The target was a DUF370 domain-containing protein from a Bacillota bacterium. Its binding site spanned several helices and strands, mixing aromatic and aliphatic side chains with charged ones. The binder was a helical miniprotein of 93 residues.

Target sequence: MFLHVGAEVSVCGEDIIGIFDYRLFKSESFQEFLAFSRWTSEIITLEGATKSIVISDGKIYLTPVTPSTLVRRWRRGREEAAWN

Starting binder: DEAEEILEEAEKELFEVMAKGYKEVRRLLSEKGELSDEEKQAFKVERQKVLQAMKERRRALERDDPTPEEIEEKMERIKEAFSELVEAVEGMQ

Predicted structure:
């Protein structure tokens, strides 16, 4: 099952580690995490002003979609999948 | 919205644990020279365990009826995985 994170990009929900507010991007500790994650992760910057950071296994997305919107999309997708 | 609030608080907790753990890992790594291929591979294995523990906590939070006890258990597993990663880095070189 996939989460739409902006533009035409979708992320496998089982690979999502966390969805974070963009203000963490400026954090020294988050920058340290990114530095070590480069060994196994690709950083993908979507167009627009970054509002969320989606961390997944292998990829980190900087997306203009807000954290609350992403959470609502994910919950809605899970509810629809449970129908099927 | 209640579910959004729960996830927002859970993400703040995860960020604090991640910040503490990776700060310690970075500090230890700054004391090392260039890592061998074996050391890099060992680091990746231990880091993957941390990532897997984080995914398990995320999956538990997204189930229909997560319990606070289960979420705390998953957080403790993340802390344990960070401790193992720190120990692996301490043992390098």
């Amino acid at each position: 099952m996939f989460l739409h994170v902006g533009a035409e990009v979708s992320v496998c929900g089982e690979d999502i580690i966390g969805i974070f507010d963009y203000r963490l991007f400026k954090s020294e500790s988050f920058q340290e995490f990114l530095a070590f994650s480069r060994w196994t992760s690709e950083i993908i910057t979507l167009e627009g002003a970054t509002k969320s950071i989606v961390i997944s296994d292998g990829k980190i997305y900087l997306t203009p979609v807000t954290p609350s919107t992403l959470v609502r999309r994910w919950r809605r997708g899970r509810e629809e999948a449970a129908w099927n | 919205d209640e579910a959004e609030e729960i996830l927002e608080e859970a993400e703040k907790e995860l960020f604090e644990v991640m910040a503490k753990g990776y700060k310690e890992v970075r500090r230890l790594l700054s004391e090392k020279g260039e890592l061998s291929d074996e050391e890099k591979q060992a680091f990746k294995v231990e880091r993957q365990k941390v990532l897997q523990a984080m995914k398990e906590r995320r999956r538990a939070l997204e189930r229909d009826d997560p319990t606070p006890e289960e979420i705390e258990e998953k957080m403790e597993r993340i802390k344990e995985a960070f401790s193992e990663l720190v120990e692996a880095v301490e043992g390098m070189q």

All structures and binding effects here were computed, and would need confirming by experiment. Each mutant was made from, and compared with, the best design so far. Replaced residues always belonged to the binder.

## Mutant 1: positions 4 and 59

Glutamine went in place of Glu4, which had formed a salt bridge with target Arg72, and lysine in place of Arg59, which had hydrogen-bonded to the target's Glu14 backbone. The variant kept its predicted affinity and was not retained. Gln4 met the target's Val71 and Ser68 backbone, while Lys59 found no lasting partner. Gains and losses may have cancelled.

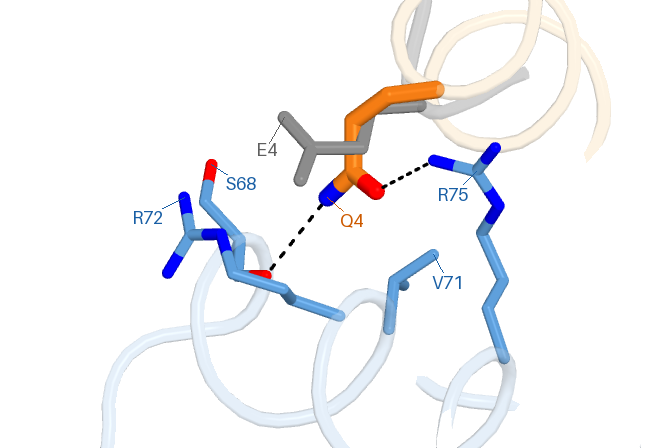
Glutamine in place of Glu4 near target Ser68, Val71 and Arg72, with the old side chain gray, the new orange and target residues blue. Dashes in these pictures mark polar contacts in a single prediction; the discussion ignores those that don't recur across predictions.

## Mutant 2: position 18

Glutamine went in place of Met18, which had rested against target Phe33. The computed binding verdict: worsened. No reliable bound arrangement emerged, and the mutant was dropped. A polar amide probably suited this aromatic patch poorly.

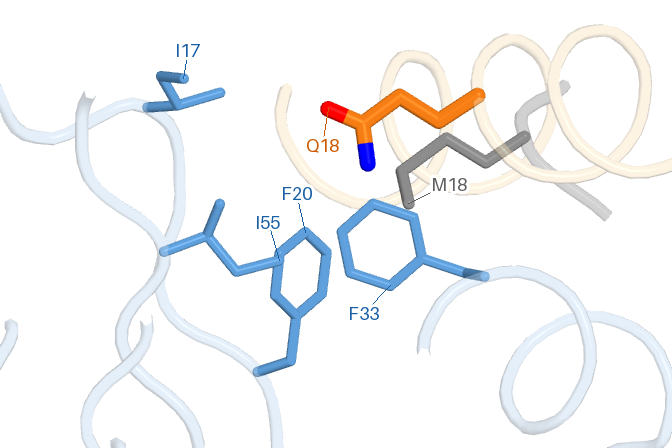
Glutamine in place of Met18, with target Phe20, Phe33 and Ile55.

## Mutant 3: positions 15 and 47

Alanine went in place of Phe15, which had touched target Phe20 and Leu24, and asparagine in place of Arg47, a hydrogen-bond partner of target Thr40. In short, the prediction was better binding, and both were carried forward. Ala15 kept those neighbors and added target Phe25, while Asn47 only grazed Thr40. Binder Met18 also reached target Phe20 and Phe25. A smaller residue 15 may have let the helix settle closer, though neither replacement was tested alone.

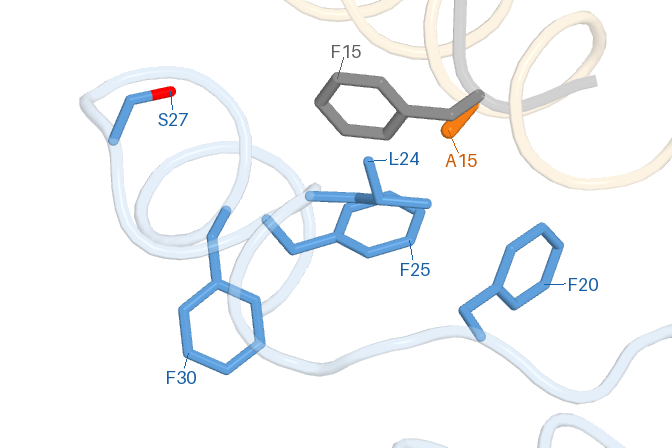
Alanine in place of Phe15, with target Phe20, Leu24 and Phe25.

## Mutant 4: position 11

Phenylalanine went in place of Glu11, which had lain against target Phe20. The variant gained predicted affinity and became the best design so far. The ring contacted target Gly18, Ile19, Phe20, Val71 and Trp74, spanning a strand and a helix. It likely filled a hydrophobic hollow where a carboxylate had been costly to bury.

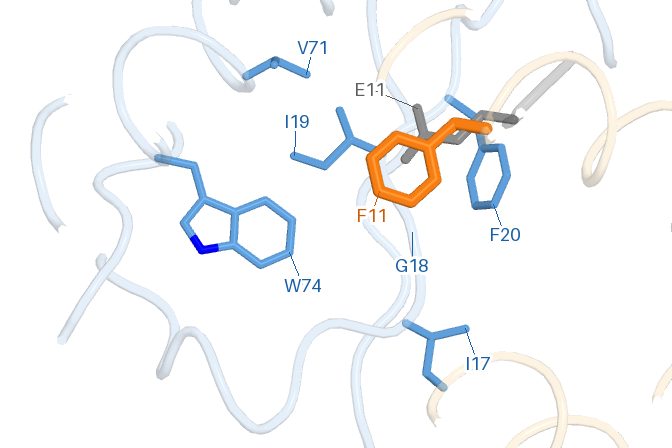
Phenylalanine in place of Glu11, with target Gly18, Ile19, Phe20, Val71 and Trp74.

## Mutant 5: positions 7 and 15

Tyrosine went in place of Leu7, which had touched target Val71, and phenylalanine in place of Ala15, which had touched target Phe20 and Phe25. The modelled verdict on binding: worsened, so neither stayed. Tyr7 added target Arg75, and Phe15 traded target Phe25 for Leu24 and Phe30, but binder Glu8 lost target Ser68 and Val71. The added bulk may have propped the first helix away.

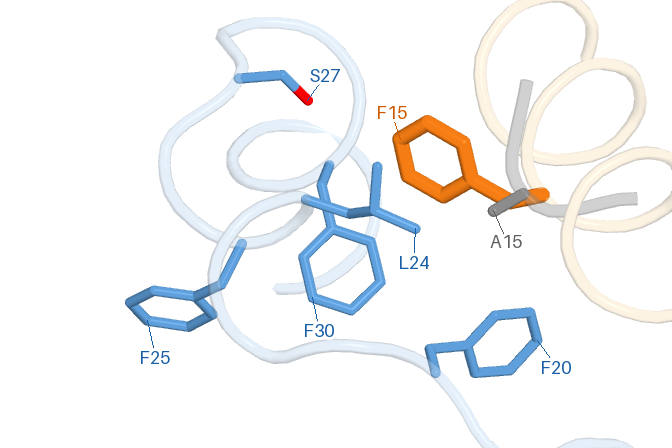
Phenylalanine in place of Ala15, with target Phe20, Leu24, Phe25 and Phe30.

## Mutant 6: positions 58 and 62

Serine went in place of Arg58, which had engaged target Glu14, Ile16 and Trp74, and valine in place of Glu62, which had engaged target Trp74 and Arg78. The short version: likely no change in predicted binding, and neither was kept. Ser58 hydrogen-bonded to the target's Ile17 backbone, and Val62 leaned on Trp74 and Arg78, perhaps offsetting the lost salt bridges.

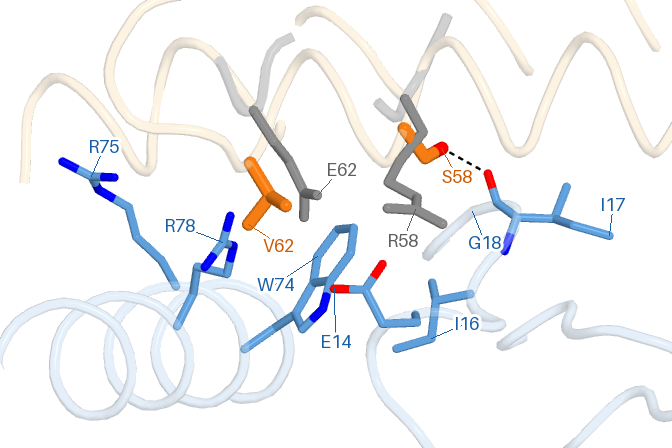
Serine in place of Arg58 and valine in place of Glu62, with target Glu14, Ile17, Trp74 and Arg78.

## Mutant 7: positions 4, 7, 19 and 76

Aspartate went in place of Glu4, valine in place of Leu7, isoleucine in place of Ala19 and aspartate in place of Glu76. Glu4 had touched target Val71, Arg72 and Arg75; Leu7 had met target Val71; Ala19 had brushed target Ser29; and Glu76 had no stable partner.

The variant was predicted to gain affinity, and all four were adopted. Asp4 formed a salt bridge with target Arg75, Val7 nestled against target Val71, Trp74 and Arg75, and Ile19 reached target Phe25. Asp76 remained unengaged. A closer fit along the first helix was plausible, but no single replacement could be credited.

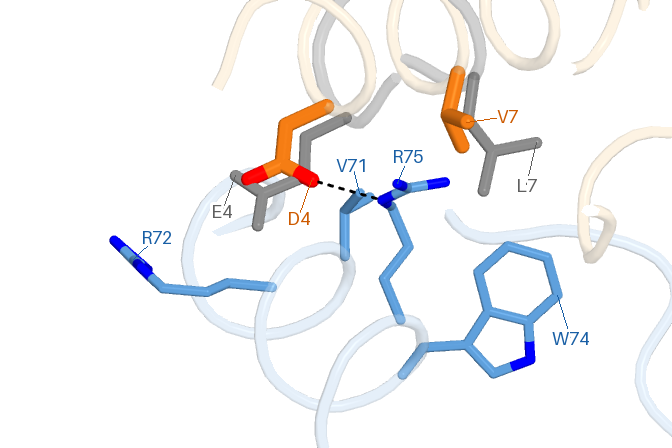
Aspartate in place of Glu4 and valine in place of Leu7, with target Val71, Trp74 and Arg75.

## Mutant 8: positions 51, 61 and 62

Methionine went in place of Leu51, which had touched target Ile17. Arginine went in place of Leu61 and phenylalanine in place of Glu62, both neighbors of target Trp74, with Glu62 also near the like-charged target Glu14. The computed verdict: worsened binding, and the mutant was discarded. Met51 and Phe62 kept their hydrophobic partners, but Arg61 made no lasting contact, and binder Arg58 lost its salt bridge. Losing leucine's cover over Trp74 may have contributed.

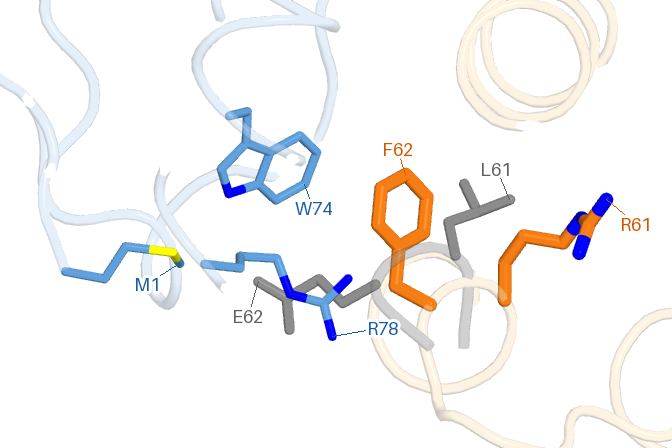
Arginine in place of Leu61 and phenylalanine in place of Glu62, with target Trp74 and Arg78.

## Mutant 9: positions 8, 54 and 55

Leucine went in place of Glu8, glutamine in place of Met54 and glycine in place of Lys55. Glu8 had touched target Ser68 and Val71, Met54 target Ile17, and Lys55 target Asp15 and Asp57. In brief, much worse binding was expected, and none was kept. Leu8 added target Pro67 and Gln54 stayed on Ile17, but Gly55 lost both aspartates, and the binder's salt bridges to target Glu14 disappeared. Glycine removed a complementary charge and may also have loosened the second helix.

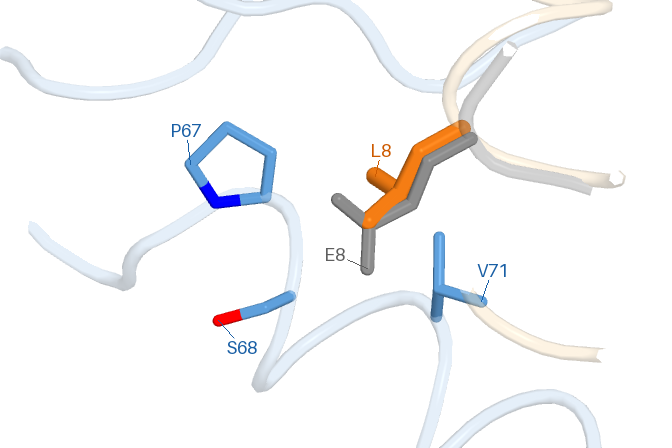
Leucine in place of Glu8, with target Pro67, Ser68 and Val71.

## Mutant 10: position 14

Glutamine went in place of Leu14, which had contacted target Phe20. The variant held its modelled affinity and was not adopted. Gln14 still lay against Phe20, suggesting that this position tolerated a polar side chain of similar size.

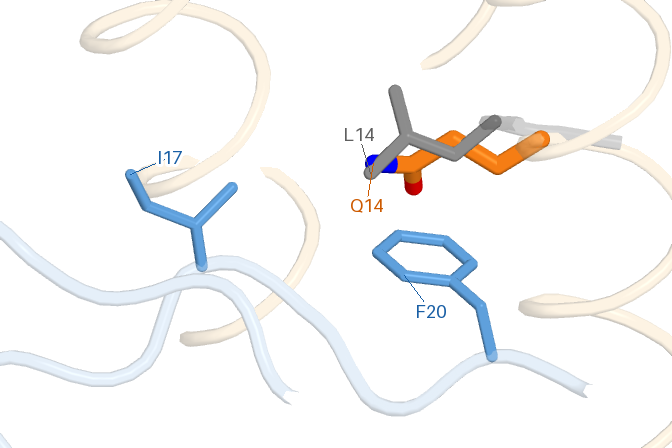
Glutamine in place of Leu14, with target Ile17 and Phe20.

## Mutant 11: position 43

Tyrosine went in place of Phe43, which had packed against target Phe36 and Trp39. The predicted binding verdict: steady, leaving the best design so far unchanged. Tyr43 kept both partners, so the hydroxyl apparently added little.

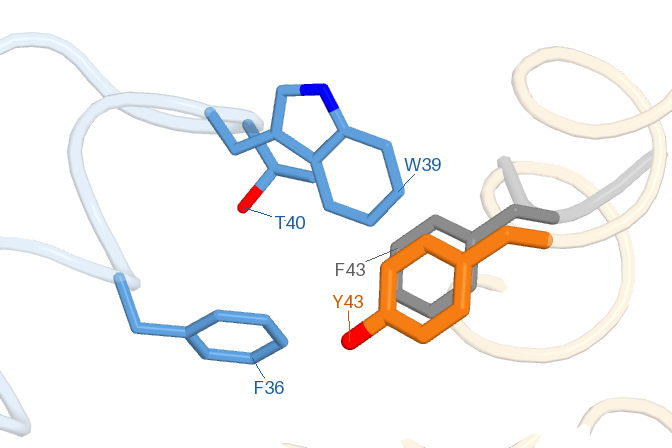
Tyrosine in place of Phe43, with target Phe36, Trp39 and Thr40.

## Mutant 12: positions 12, 43 and 64

Alanine went in place of Lys12, tyrosine in place of Phe43 and proline in place of Asp64. Lys12 had touched target Leu24, Phe43 target Phe36 and Trp39, and Asp64 had skimmed target Arg75.

The short version: likely better binding in the model, and all three were carried forward. Ala12 hardly reached Leu24, Tyr43 kept only Trp39, and the Pro64 backbone hydrogen-bonded to Arg75. Binder Arg26 regained a salt bridge with target Glu32. Since tyrosine alone had been neutral, the gain probably involved the other replacements, perhaps through proline stiffening its loop.

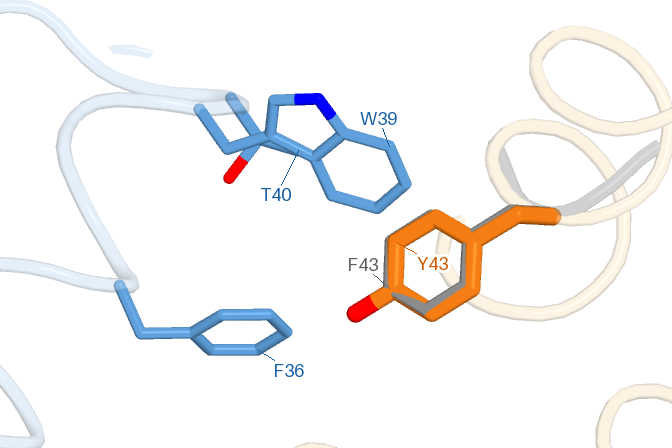
Tyrosine in place of Phe43, shown beside target Phe36 and Trp39.

## Mutant 13: position 4

Serine went in place of Asp4, which had touched target Val71 and paired with target Arg75. The variant retained its computed affinity and was set aside. Ser4 hydrogen-bonded to Arg75, so a negative charge seemed dispensable here.

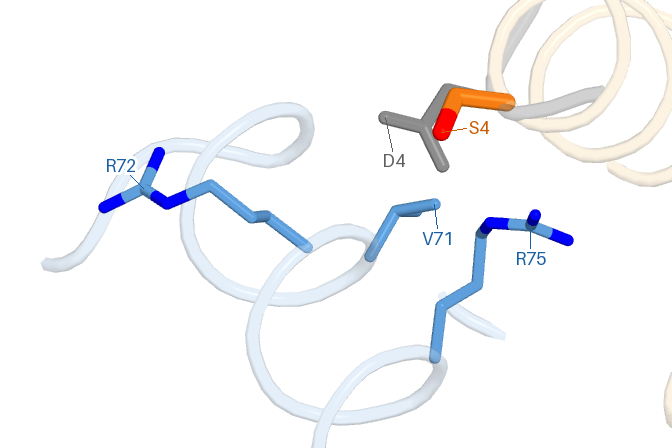
Serine in place of Asp4, with target Val71, Arg72 and Arg75.

## Mutant 14: positions 44 and 58

Phenylalanine went in place of Lys44, which had no regular partner, and valine in place of Arg58. The arginine had hydrogen-bonded to the target backbone at Gly13, Glu14 and Ile16, paired with Glu14's charge and touched target Trp74. The modelled binding verdict: worsened, and both were dropped. Phe44 found no partner either, while Val58 merely rested on target Ile17 and Trp74. Unlike arginine or the earlier serine, valine's side chain could not donate hydrogen bonds, a possible reason for the decline.

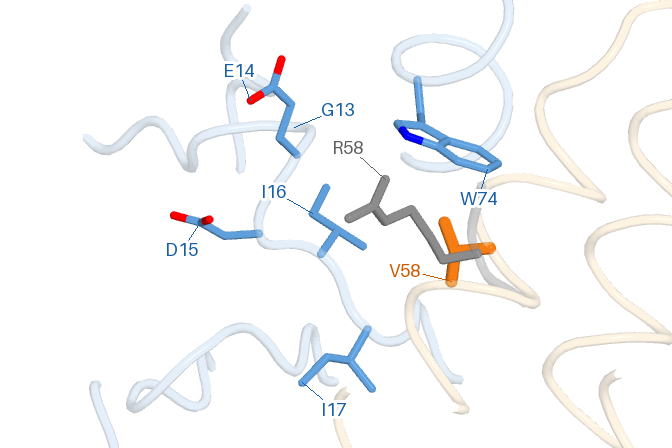
Valine in place of Arg58, with target Gly13, Glu14, Ile16, Ile17 and Trp74.

## Mutant 15: positions 59 and 62

Lysine went in place of Arg59, which had formed a salt bridge with target Glu14, and tyrosine in place of Glu62, which had sat near target Glu14 and against Trp74. In short, the model pointed to worse binding, and neither stayed. Tyr62 touched target Met1, Trp74 and Arg78, but Lys59 lost the salt bridge. Lysine had been tolerated in mutant 1, before that bridge existed, so either its loss or the bulky ring could have been responsible.

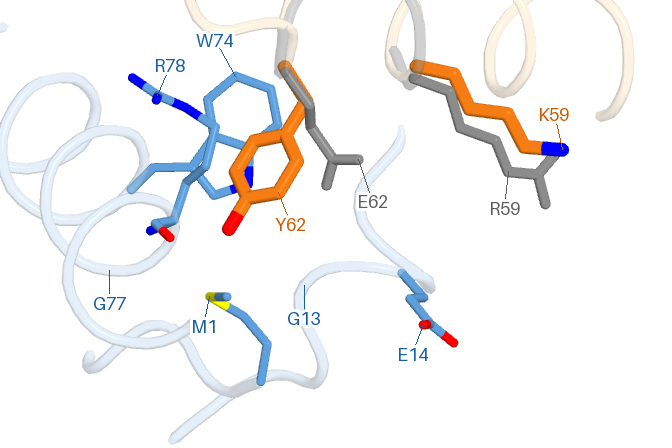
Lysine in place of Arg59 and tyrosine in place of Glu62, with target Met1, Glu14, Trp74 and Arg78.

## Mutant 16: positions 29 and 55

Glutamine went in place of Leu29, which had touched target Phe36 and Trp39, and methionine in place of Lys55, which had met target Asp15 and Asp57. The variant lost a great deal of predicted affinity and was discarded. With no dependable complex to inspect, the cause could only be inferred: an aromatic patch had lost a hydrophobic partner, and an acidic patch a positive one.

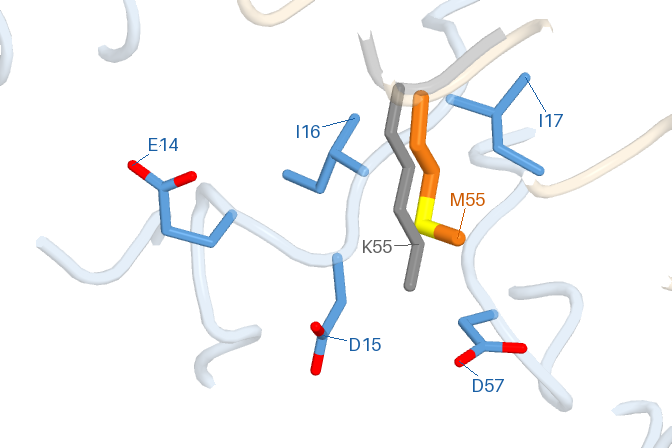
Methionine in place of Lys55, with target Asp15 and Asp57.

## Mutant 17: positions 42, 58 and 65

Arginine went in place of Ala42, valine in place of Arg58 and glutamate in place of Asp65. Only Arg58 had consistently engaged the target, at Gly13, Glu14, Ile16 and Trp74. The computed verdict on binding: greatly worsened, and none was kept. The binder's placement became uncertain. Losing Arg58's hydrogen bonds probably contributed, but the contacts did not explain why the drop exceeded mutant 14's.

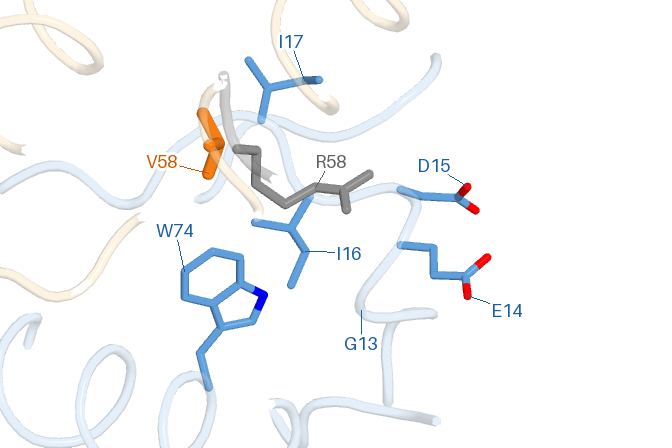
Valine in place of Arg58, shown beside target Gly13, Glu14, Ile16 and Trp74.

## Mutant 18: positions 29, 35 and 61

Tyrosine went in place of Leu29, arginine in place of Leu35 and asparagine in place of Leu61. Leu29 had covered target Phe36 and Trp39, Leu35 target Trp39, and Leu61 target Trp74. The short version: far worse predicted binding, so the leucines stayed. No trustworthy bound structure resulted. Bulkier or more polar side chains likely disrupted the packing around both tryptophans.

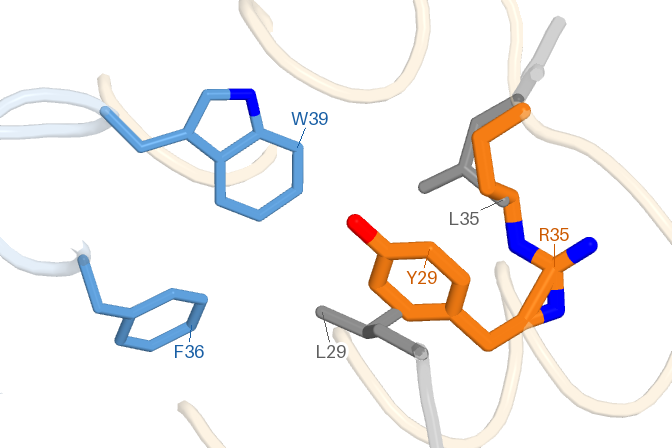
Tyrosine in place of Leu29 and arginine in place of Leu35, overlaid on the earlier design's pose, with target Phe36 and Trp39.

## What the predictions favored

The overall best was mutant 12, which also carried the replacements of mutants 3, 4 and 7. It was predicted to bind far better than the starting design, with a confidently modelled interface.

Final binder: DEADEIVEEAFAELAEVMIKGYKEVRRLLSEKGELSDEEKQAYKVENQKVLQAMKERRRALERPDPTPEEIEEKMDRIKEAFSELVEAVEGMQ

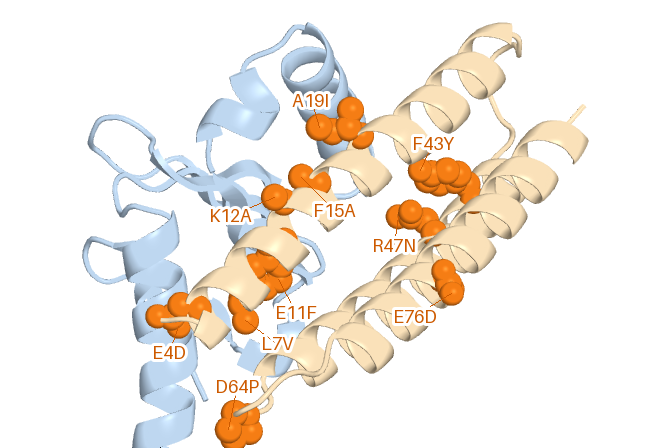
The final complex, with the target pale blue, the binder pale orange and side chains differing from the start as orange spheres.

On the binder's first helix, the predictions favored an aromatic ring at position 11, between target Phe20 and Trp74, and hydrophobic Met18 against target Phe33. These had the clearest support, from single replacements. Combined replacements suggested compact residues at 7 and 15, isoleucine at 19 and proline in the loop at 64. They also favored keeping leucines at 29, 35 and 61 against target Phe36, Trp39 and Trp74.

On the second helix, the predictions favored positive charge: Lys55 facing target Asp15 and Asp57, and Arg58 and Arg59 facing target Glu14, with residue 58 hydrogen-bonding to the target backbone. Binder positions 4, 14 and 43 tolerated the modest changes tried. The choices to avoid were glutamine at 18 and, less certainly because they came in groups, large rings at 7, 15 or 62, polar substitutes for those leucines, an uncharged residue 55 and valine at 58.